# Designing a minibinder against a rhodanese domain

A histidine, flanked by a proline and a cysteine, sits on a loop of the target, a rhodanese domain-containing protein. A 90-residue minibinder meets this loop and the surrounding surface with its first two helices.

Target sequence: MSVVSQFTPAAPVDAAAWFAHKLSFETDCADVHHAMQHGEQDFVLLHVIGSHDVFARRHLPGALHLPHREINAARMAQWPSETLFVVYCAGPHCNGADIAALKLAQLGRPVKMMLGGLTGWADEGFAFSLSEASNMK

Starting binder: SIEKYEEYLDIFEIYIDELQNYGQDGSDLDEFFDHGRRTASTYNYLYSRTEAYAAEQGGNSPEVLELLEQFEESKKDLIKVYNYYLELLQ

Backbone model:
Amino acid sequence: MSVVSQFTPAAPVDAAAWFAHKLSFETDCADVHHAMQHGEQDFVLLHVIGSHDVFARRHLPGALHLPHREINAARMAQWPSETLFVVYCAGPHCNGADIAALKLAQLGRPVKMMLGGLTGWADEGFAFSLSEASNMK
Amino acid sequence: SIEKYEEYLDIFEIYIDELQNYGQDGSDLDEFFDHGRRTASTYNYLYSRTEAYAAEQGGNSPEVLELLEQFEESKKDLIKVYNYYLELLQ
């Protein structure tokens, strides 16, 4: 018996429920990028950390800046109640997206978290939206 | 290519920028130190991958060596900020 199988796997019905639940609140860089490339972006992409100046220098194409500490009912009122949000953070060890997702869900808003954040996006080789760094000296 | 590792430096600076949103009024210092530890862990991840790229390039590329220096300067800034807030707990 290997170190992989030493713990009995969940019953298939329990595993199906678990993985369906996981897919209901997470997405990844590849799926977000695919949606962008195919004109299938049916979500609002939120960059939920940092200052606006730092956001402007590097973010995912089409992302809006909404720091997680600024999320509240008044701020979200500009979008219809059924709008799907996809939130992301900078990458590993960054829980700002988790905090943003929690706040949006507590406000009754549909939300998913994009795993990997900016680091995952860079690792995939996907293009960023950049302000021109040479112009910002 | 070096572009990916330049992106890593920019991303590390995003972690540092977020850290500055904590501890400003002293009421969230525990969160500041938690994010500081996360930022330090991320530095280790990004820096070690940039070092590996430098070795792959023969260890002599001026552009990659400059990038490593920029990482080290950003780390010094993080350490200064972290130590300042540690002293506030005294």

All structures and binding effects here are model predictions, and experiments might show something different.

The histidine is target H93, and binder helix 2 lies against it. Helix 1 crosses a hydrophobic patch formed by target I49, V54, A90 and L118, and makes salt bridges to target R58, R69 and D123. Each round mutates the running best binder, initially the starting design, and is compared with it.

## Helix 2 and the histidine loop

Round 1. What does T42A do to a helix 2 position that hydrogen-bonds to the backbone of target P92?

Result: It is predicted to strengthen binding greatly and is carried forward. A42 rests against target H93, and binder Y15 gains a hydrogen bond to that histidine's backbone. Binder Y45 shifts from target P92 to T119 and D123. The smaller side chain probably lets the loop settle against both helices, which outweighs the lost bond.

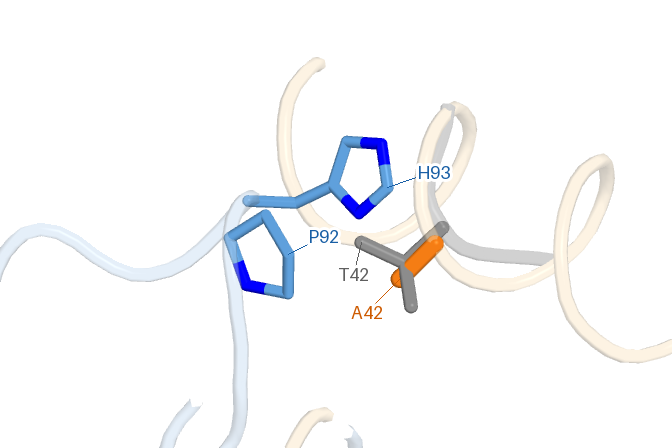
T42A beside target P92 and H93, with the old side chain gray, the new one orange and target residues blue. Throughout, dashed lines are the polar contacts of just the one model drawn; only those that persist from model to model count as bonds in the text.

Round 2. S41 and Y45 both touch target H93, and Y45 also contacts target T119 and hydrogen-bonds to D123. What follows from S41A with Y45D?

Result: The pair is expected to enhance affinity and joins the running best. A41 stays against target H93, and D45 hydrogen-bonds to it. Binder R49 pairs with target D123, while binder K4 lets go. A carboxylate is a natural partner for histidine, though neither mutation can be credited alone.

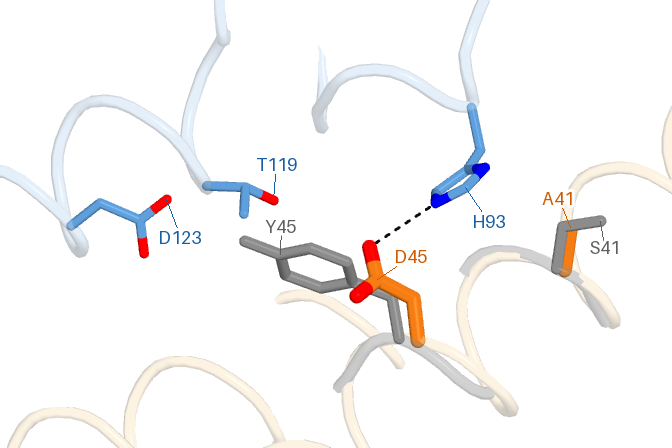
Y45D and S41A with target H93, T119 and D123.

Round 3. H35 on helix 2 only grazes target N95. Does H35Y make a difference?

Result: It is predicted to be tolerated without a gain, so it is not kept. Y35 lies against target C94, while binder Y22 loses its hydrogen bond to target H68.

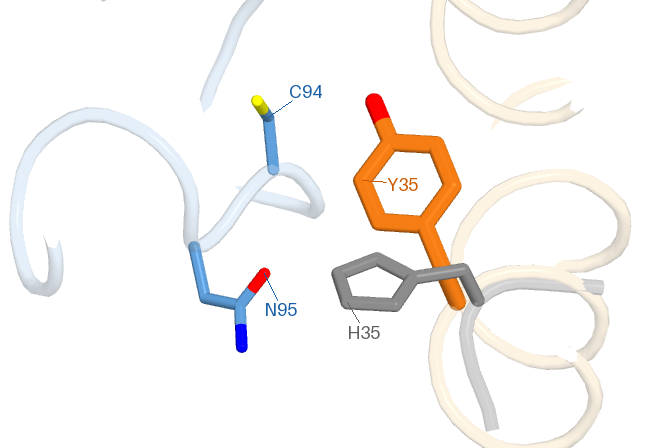
H35Y with target C94 and N95.

## The polar edges

Round 4. How does the binder respond to Y22M, at the helix 1 tyrosine that hydrogen-bonds to target H68?

Result: The mutation is predicted to be severely damaging, and the binder can no longer be placed reliably on the target. The same bond disappears harmlessly in round 3, so its loss is a poor explanation. The ring may instead support the binder's own structure.

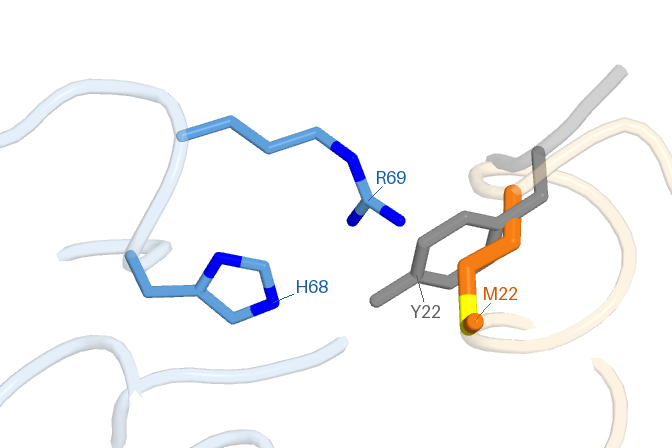
Y22M with target H68 and R69.

Round 5. D17 on helix 1 touches target G50 and V54 and hydrogen-bonds to the side chain and backbone of S51. L46 on helix 2 skims target T119. What do D17W and L46Q do?

Result: Together they are expected to reduce affinity sharply, and no dependable bound structure emerges. Tryptophan may be too large here, or glutamine may disturb the binder's packing.

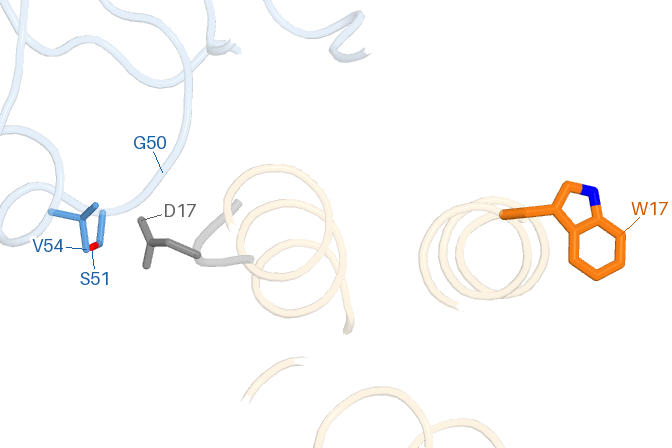
D17W laid onto the earlier design's pose, with target G50, S51 and V54.

Round 6. What happens when R49D reverses the charge of the helix 2 residue that forms a salt bridge with target D123?

Result: Predicted binding is about unchanged, and the running best stands. D49 has no lasting target contact, while binder Y8 now leans on target D123. The salt bridge seems dispensable, perhaps because water competes for these charges.

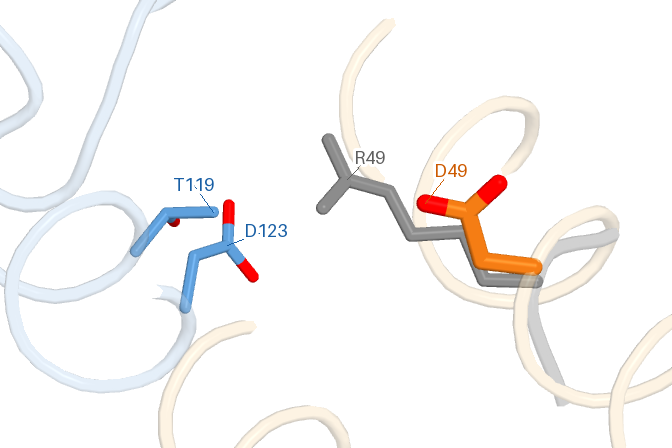
R49D with target T119 and D123.

Round 7. On helix 1, E13 pairs with target K137, while E18 touches target I49, hydrogen-bonds to H68 and the G50 backbone, and pairs with R69. Binder D45 hydrogen-bonds to target H93. How do E13W, E18W and D45K fare?

Result: They are predicted to weaken binding greatly. W18 contacts target I49 and C94 but makes none of the glutamate's polar bonds. W13 only brushes target R57, as K45 does target H93. Losing so many matched polar partners is the likely cause, though each mutation's share is unknown.

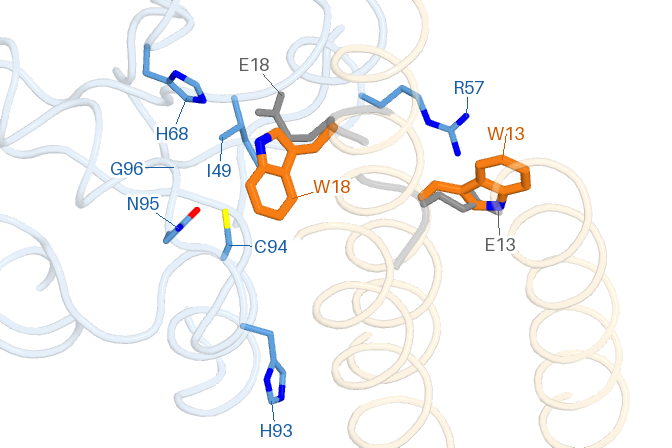
E18W and E13W with target residues including I49, R57, H68 and C94.

## The center of the interface and its surroundings

Round 8. Y15 on helix 1 nestles against target A90, H93 and C94 and hydrogen-bonds to the G91 and H93 backbones. What is the effect of Y15S?

Result: This single mutation is predicted to be highly damaging. S15 hardly reaches target A90, and binder I14, D17 and Y22 each lose a contact. Serine keeps a hydroxyl, but the ring appears necessary to fill the space and carry that group to the loop.

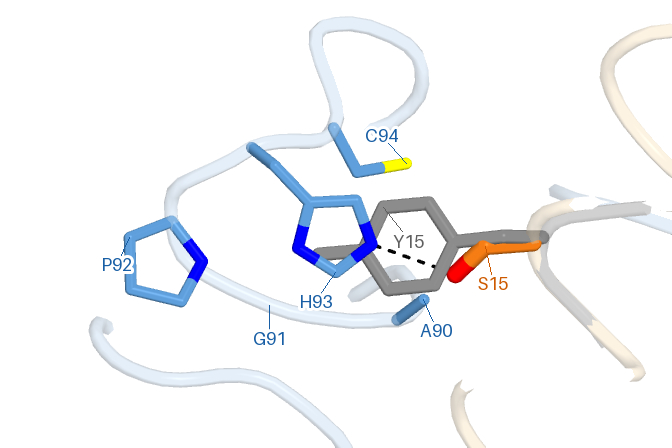
Y15S with the target loop from A90 to C94.

Round 9. A41 and A42 both sit against target H93. What comes of A41G with A42F?

Result: The pair is expected to reduce affinity greatly. F42 contacts target A90, G91 and H93, and G41 nearly loses touch with the histidine. Binder Y15 gives up its bond to target G91 and its packing against H93. Phenylalanine probably intrudes on the tyrosine's space, and glycine may also loosen the helix.

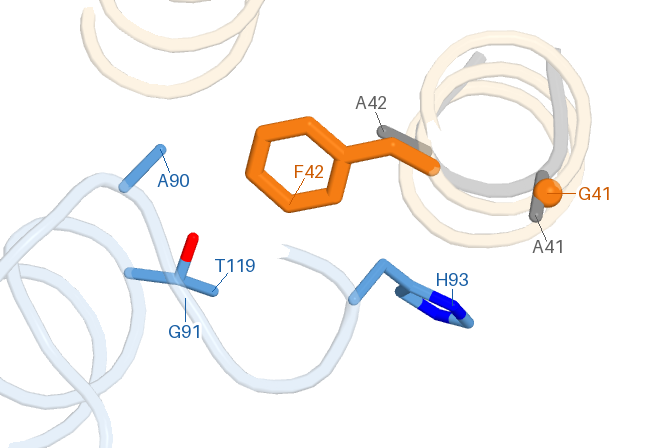
A42F and A41G with target A90, G91, H93 and T119.

Round 10. D17 hydrogen-bonds to target S51, N21 on the same helix touches target R69, and R49 pairs with target D123. What about D17E, N21D and R49Y?

Result: The combination is predicted to weaken binding. E17 keeps the bonds to target S51, D21 touches target R69 without a salt bridge, and Y49 grazes target T119. Despite some new contacts elsewhere, packing is lost between binder I14 and target L118 and between binder D45 and target H93. The longer glutamate may nudge the binder out of position, but it is not tested alone.

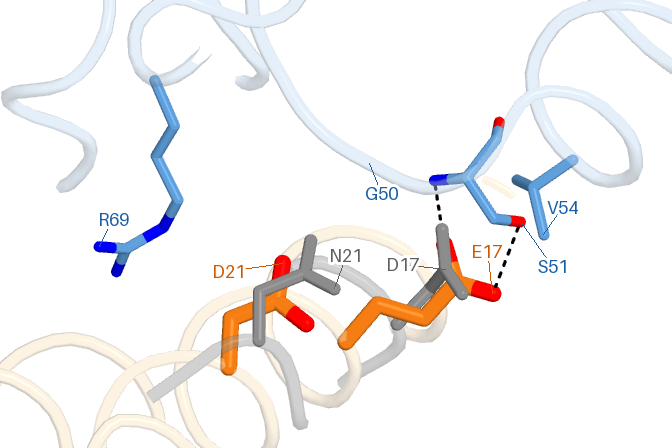
D17E and N21D with target G50, S51, V54 and R69.

Round 11. How do Y15M, A42I and D45Y act on three positions that all contact target H93?

Result: They are predicted to be very damaging, leaving the bound arrangement uncertain. Methionine cannot reproduce the tyrosine's hydrogen bonds, and isoleucine may crowd the loop. Tyrosine at 45 fits in earlier designs, so it is a less likely main cause.

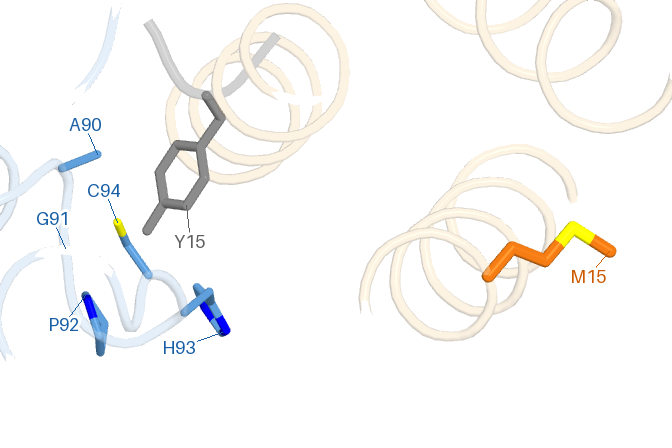
Y15M overlaid on the earlier design's pose, with target A90 to C94.

Round 12. On helix 1, E7 pairs with target R58 and touches A122 and F128. I14 covers target I49, V54 and L118, and Y15 holds the histidine loop. What do E7I, I14W and Y15T bring?

Result: A large loss of affinity is expected, and the complex cannot be modelled with confidence. Shortening Y15 could be enough, judging by round 8, although the lost charge at 7 and added bulk at 14 may contribute.

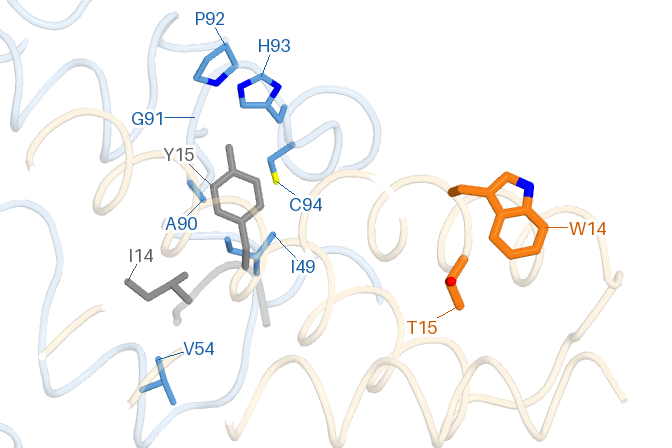
I14W and Y15T laid onto the earlier design's pose, with target I49, V54 and A90 to C94.

Round 13. With H35 just reaching target N95 and A42 resting on target H93, what follows from H35Y plus A42F?

Result: Binding is predicted to weaken sharply. Y35 makes only glancing contacts, while F42 presses on target A90, H93 and T119. Binder Y15 again loses its bond to target G91. Since H35Y alone is neutral, phenylalanine is the likely cause, apparently making its own contacts at a neighbor's expense.

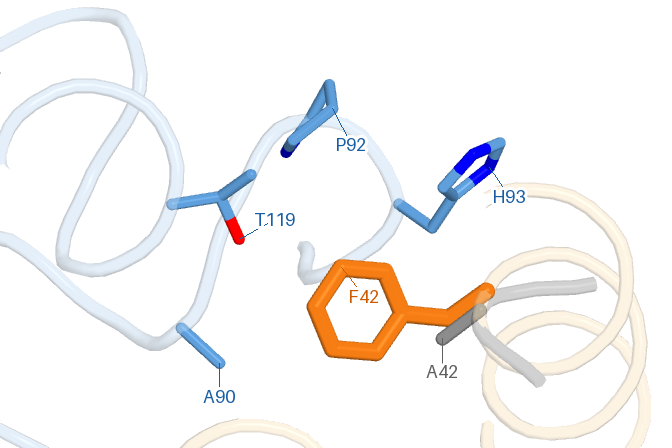
A42F with target A90, P92, H93 and T119.

Round 14. D10 on helix 1 pairs with target R58, and I14 sits on the hydrophobic patch. R38 on helix 2 hydrogen-bonds to the target's H93 backbone and touches its N95. How do D10S, I14Y and R38L fare?

Result: The set is expected to reduce affinity greatly, with no trustworthy placement of the binder. As in round 12, an aromatic residue at 14 coincides with losing an acidic partner for target R58, so crowding and lost charge pairing are both plausible.

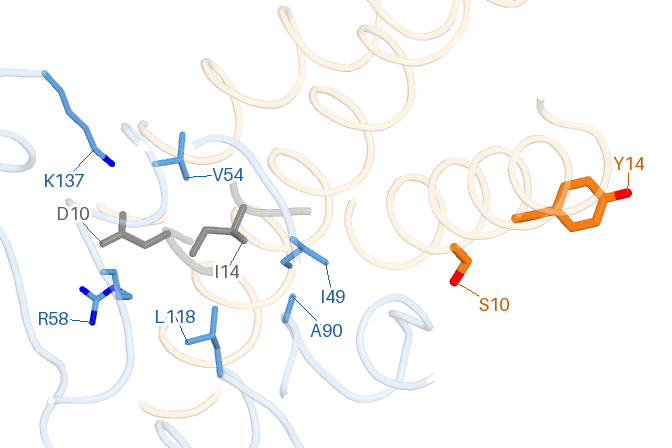
I14Y and D10S overlaid on the earlier design's pose, with target I49, V54, R58 and L118.

Round 15. A41 and A42 touch target H93, and R49 pairs with target D123. What happens with A41G, A42E and R49N?

Result: These mutations are predicted to be severely damaging, and the binding geometry is unresolved. Position 49 accepts even a charge reversal, so suspicion falls on fitting glutamate against the loop or on glycine's flexibility.

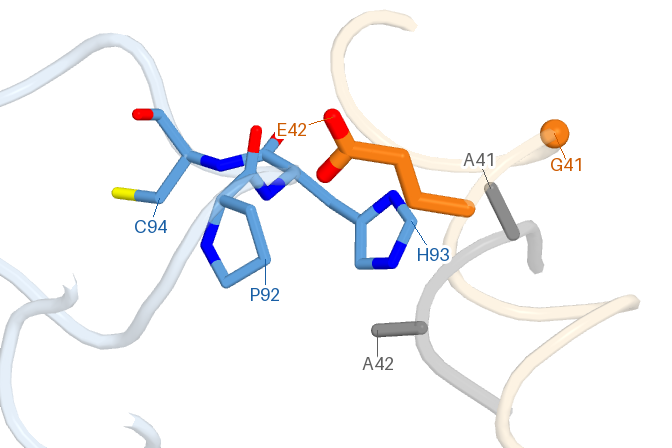
A42E and A41G laid onto the earlier design's pose, with target P92, H93 and C94.

Round 16. Y15 and A42 both meet target H93, while H35 skims target N95. What is the effect of Y15R, H35N and A42V?

Result: Much weaker binding is predicted, without a reliable structure to inspect. Arginine probably cannot copy the tyrosine's fit, and valine restores a branched shape like that of the original threonine at 42.

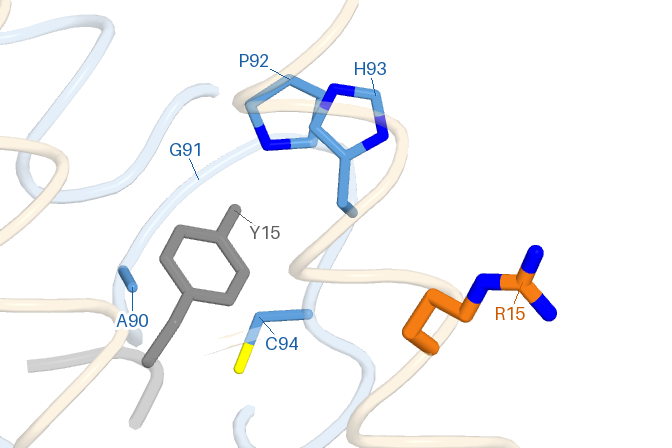
Y15R overlaid on the earlier design's pose, with target A90 to C94.

## The loop's cysteine side and the helix 1 face

Round 17. G23 on helix 1 and L78 on helix 3 have no persistent target contact, and H35 brushes target N95. What do G23A, H35Y and L78M do?

Result: The trio is predicted to be advantageous and becomes the running best. Y35 lies against target C94, while A23 and M78 still make no stable contact. Binder Y15 gains a hydrogen bond to the target's C94 backbone, binder N21 gains one to its G50 backbone, and binder D25 pairs with target R69. Because H35Y alone is neutral, one or both other mutations seem to help indirectly, perhaps by steadying helix 1 or adjusting the binder's core.

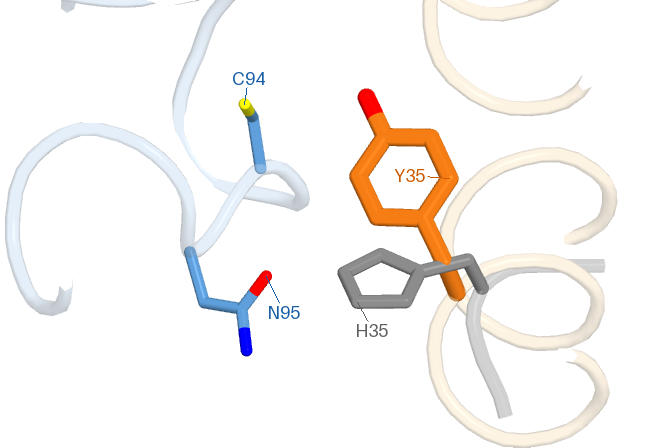
H35Y with target C94 and N95.

Round 18. I11 on helix 1 contacts target A90 and L118. R38 touches target H93 and N95 and hydrogen-bonds to the histidine's backbone. How does I11V with R38T compare?

Result: The pair is expected to reduce affinity. V11 keeps both partners, and T38 retains target H93 but loses N95. Binder Y15 loses its bond to target C94, and binder Y35 and A42 lose their packing against the loop. The shorter side chains may support this region less well, though their effects cannot be separated.

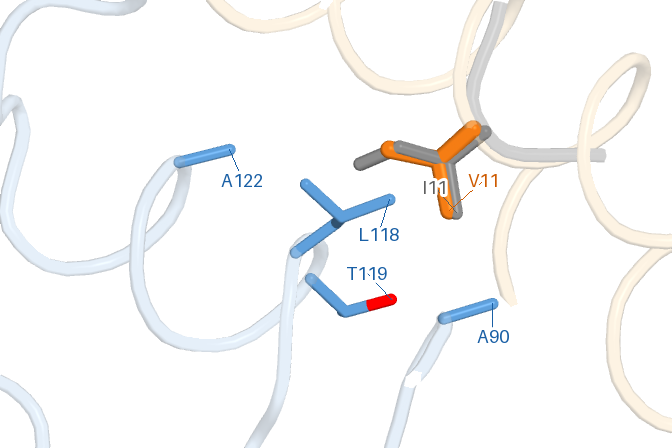
I11V with target A90, L118, T119 and A122.

Round 19. D17 hydrogen-bonds to target S51, N21 bonds to the backbone of target G50, and Y35 rests on target C94. What comes of D17F, N21Y and Y35F?

Result: They are predicted to be tolerated, with no clear gain, and the running best stays. F17 touches target V54, Y21 lies against target G50 and R69, and F35 keeps target C94. New packing may compensate for the lost hydrogen bonds.

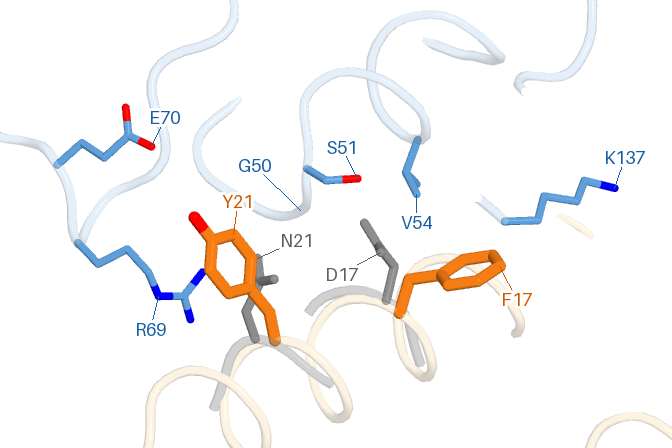
D17F and N21Y with target residues including G50, S51, V54 and R69.

## The whole interface

The best design overall comes from round 17 and carries G23A, H35Y, S41A, A at position 42 from T42A, Y45D and L78M. It is predicted to bind far more strongly than the starting design, and its interface is modelled with confidence.

Final binder: SIEKYEEYLDIFEIYIDELQNYAQDGSDLDEFFDYGRRTAAAYNDLYSRTEAYAAEQGGNSPEVLELLEQFEESKKDMIKVYNYYLELLQ

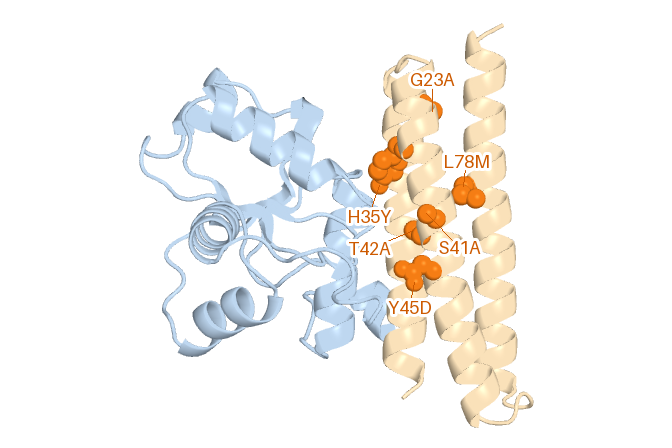
The final complex, with the target pale blue, the binder pale orange and side chains that differ from the start as orange spheres.

The predictions favor a binder that fits closely around the target's H93 loop. The clearest preferences are tyrosine at binder position 15, reaching the loop's backbone, and a small alanine at 42. Every variant that replaces Y15 or enlarges A42 is predicted to bind much more weakly. Alanine at 41 and aspartate at 45 are favored as a pair, and an aromatic ring at 35 is favored alongside G23A and L78M.

Along helix 1, the favored design sets isoleucines at 11 and 14 against the hydrophobic patch, acids at 7 and 10 against target R58, and glutamate at 18 against target H68 and R69. The evidence for these comes from combined mutations and is less certain. The predictions also favor keeping binder Y22, although its contacts do not explain why.

Binder position 49 has latitude, and 17 and 21 accept phenylalanine and tyrosine together. The predictions disfavor combinations that put large aromatic residues at 14 or 18, tryptophan at 17 or glycine at 41, and above all those that crowd position 42 or remove the tyrosine at 15.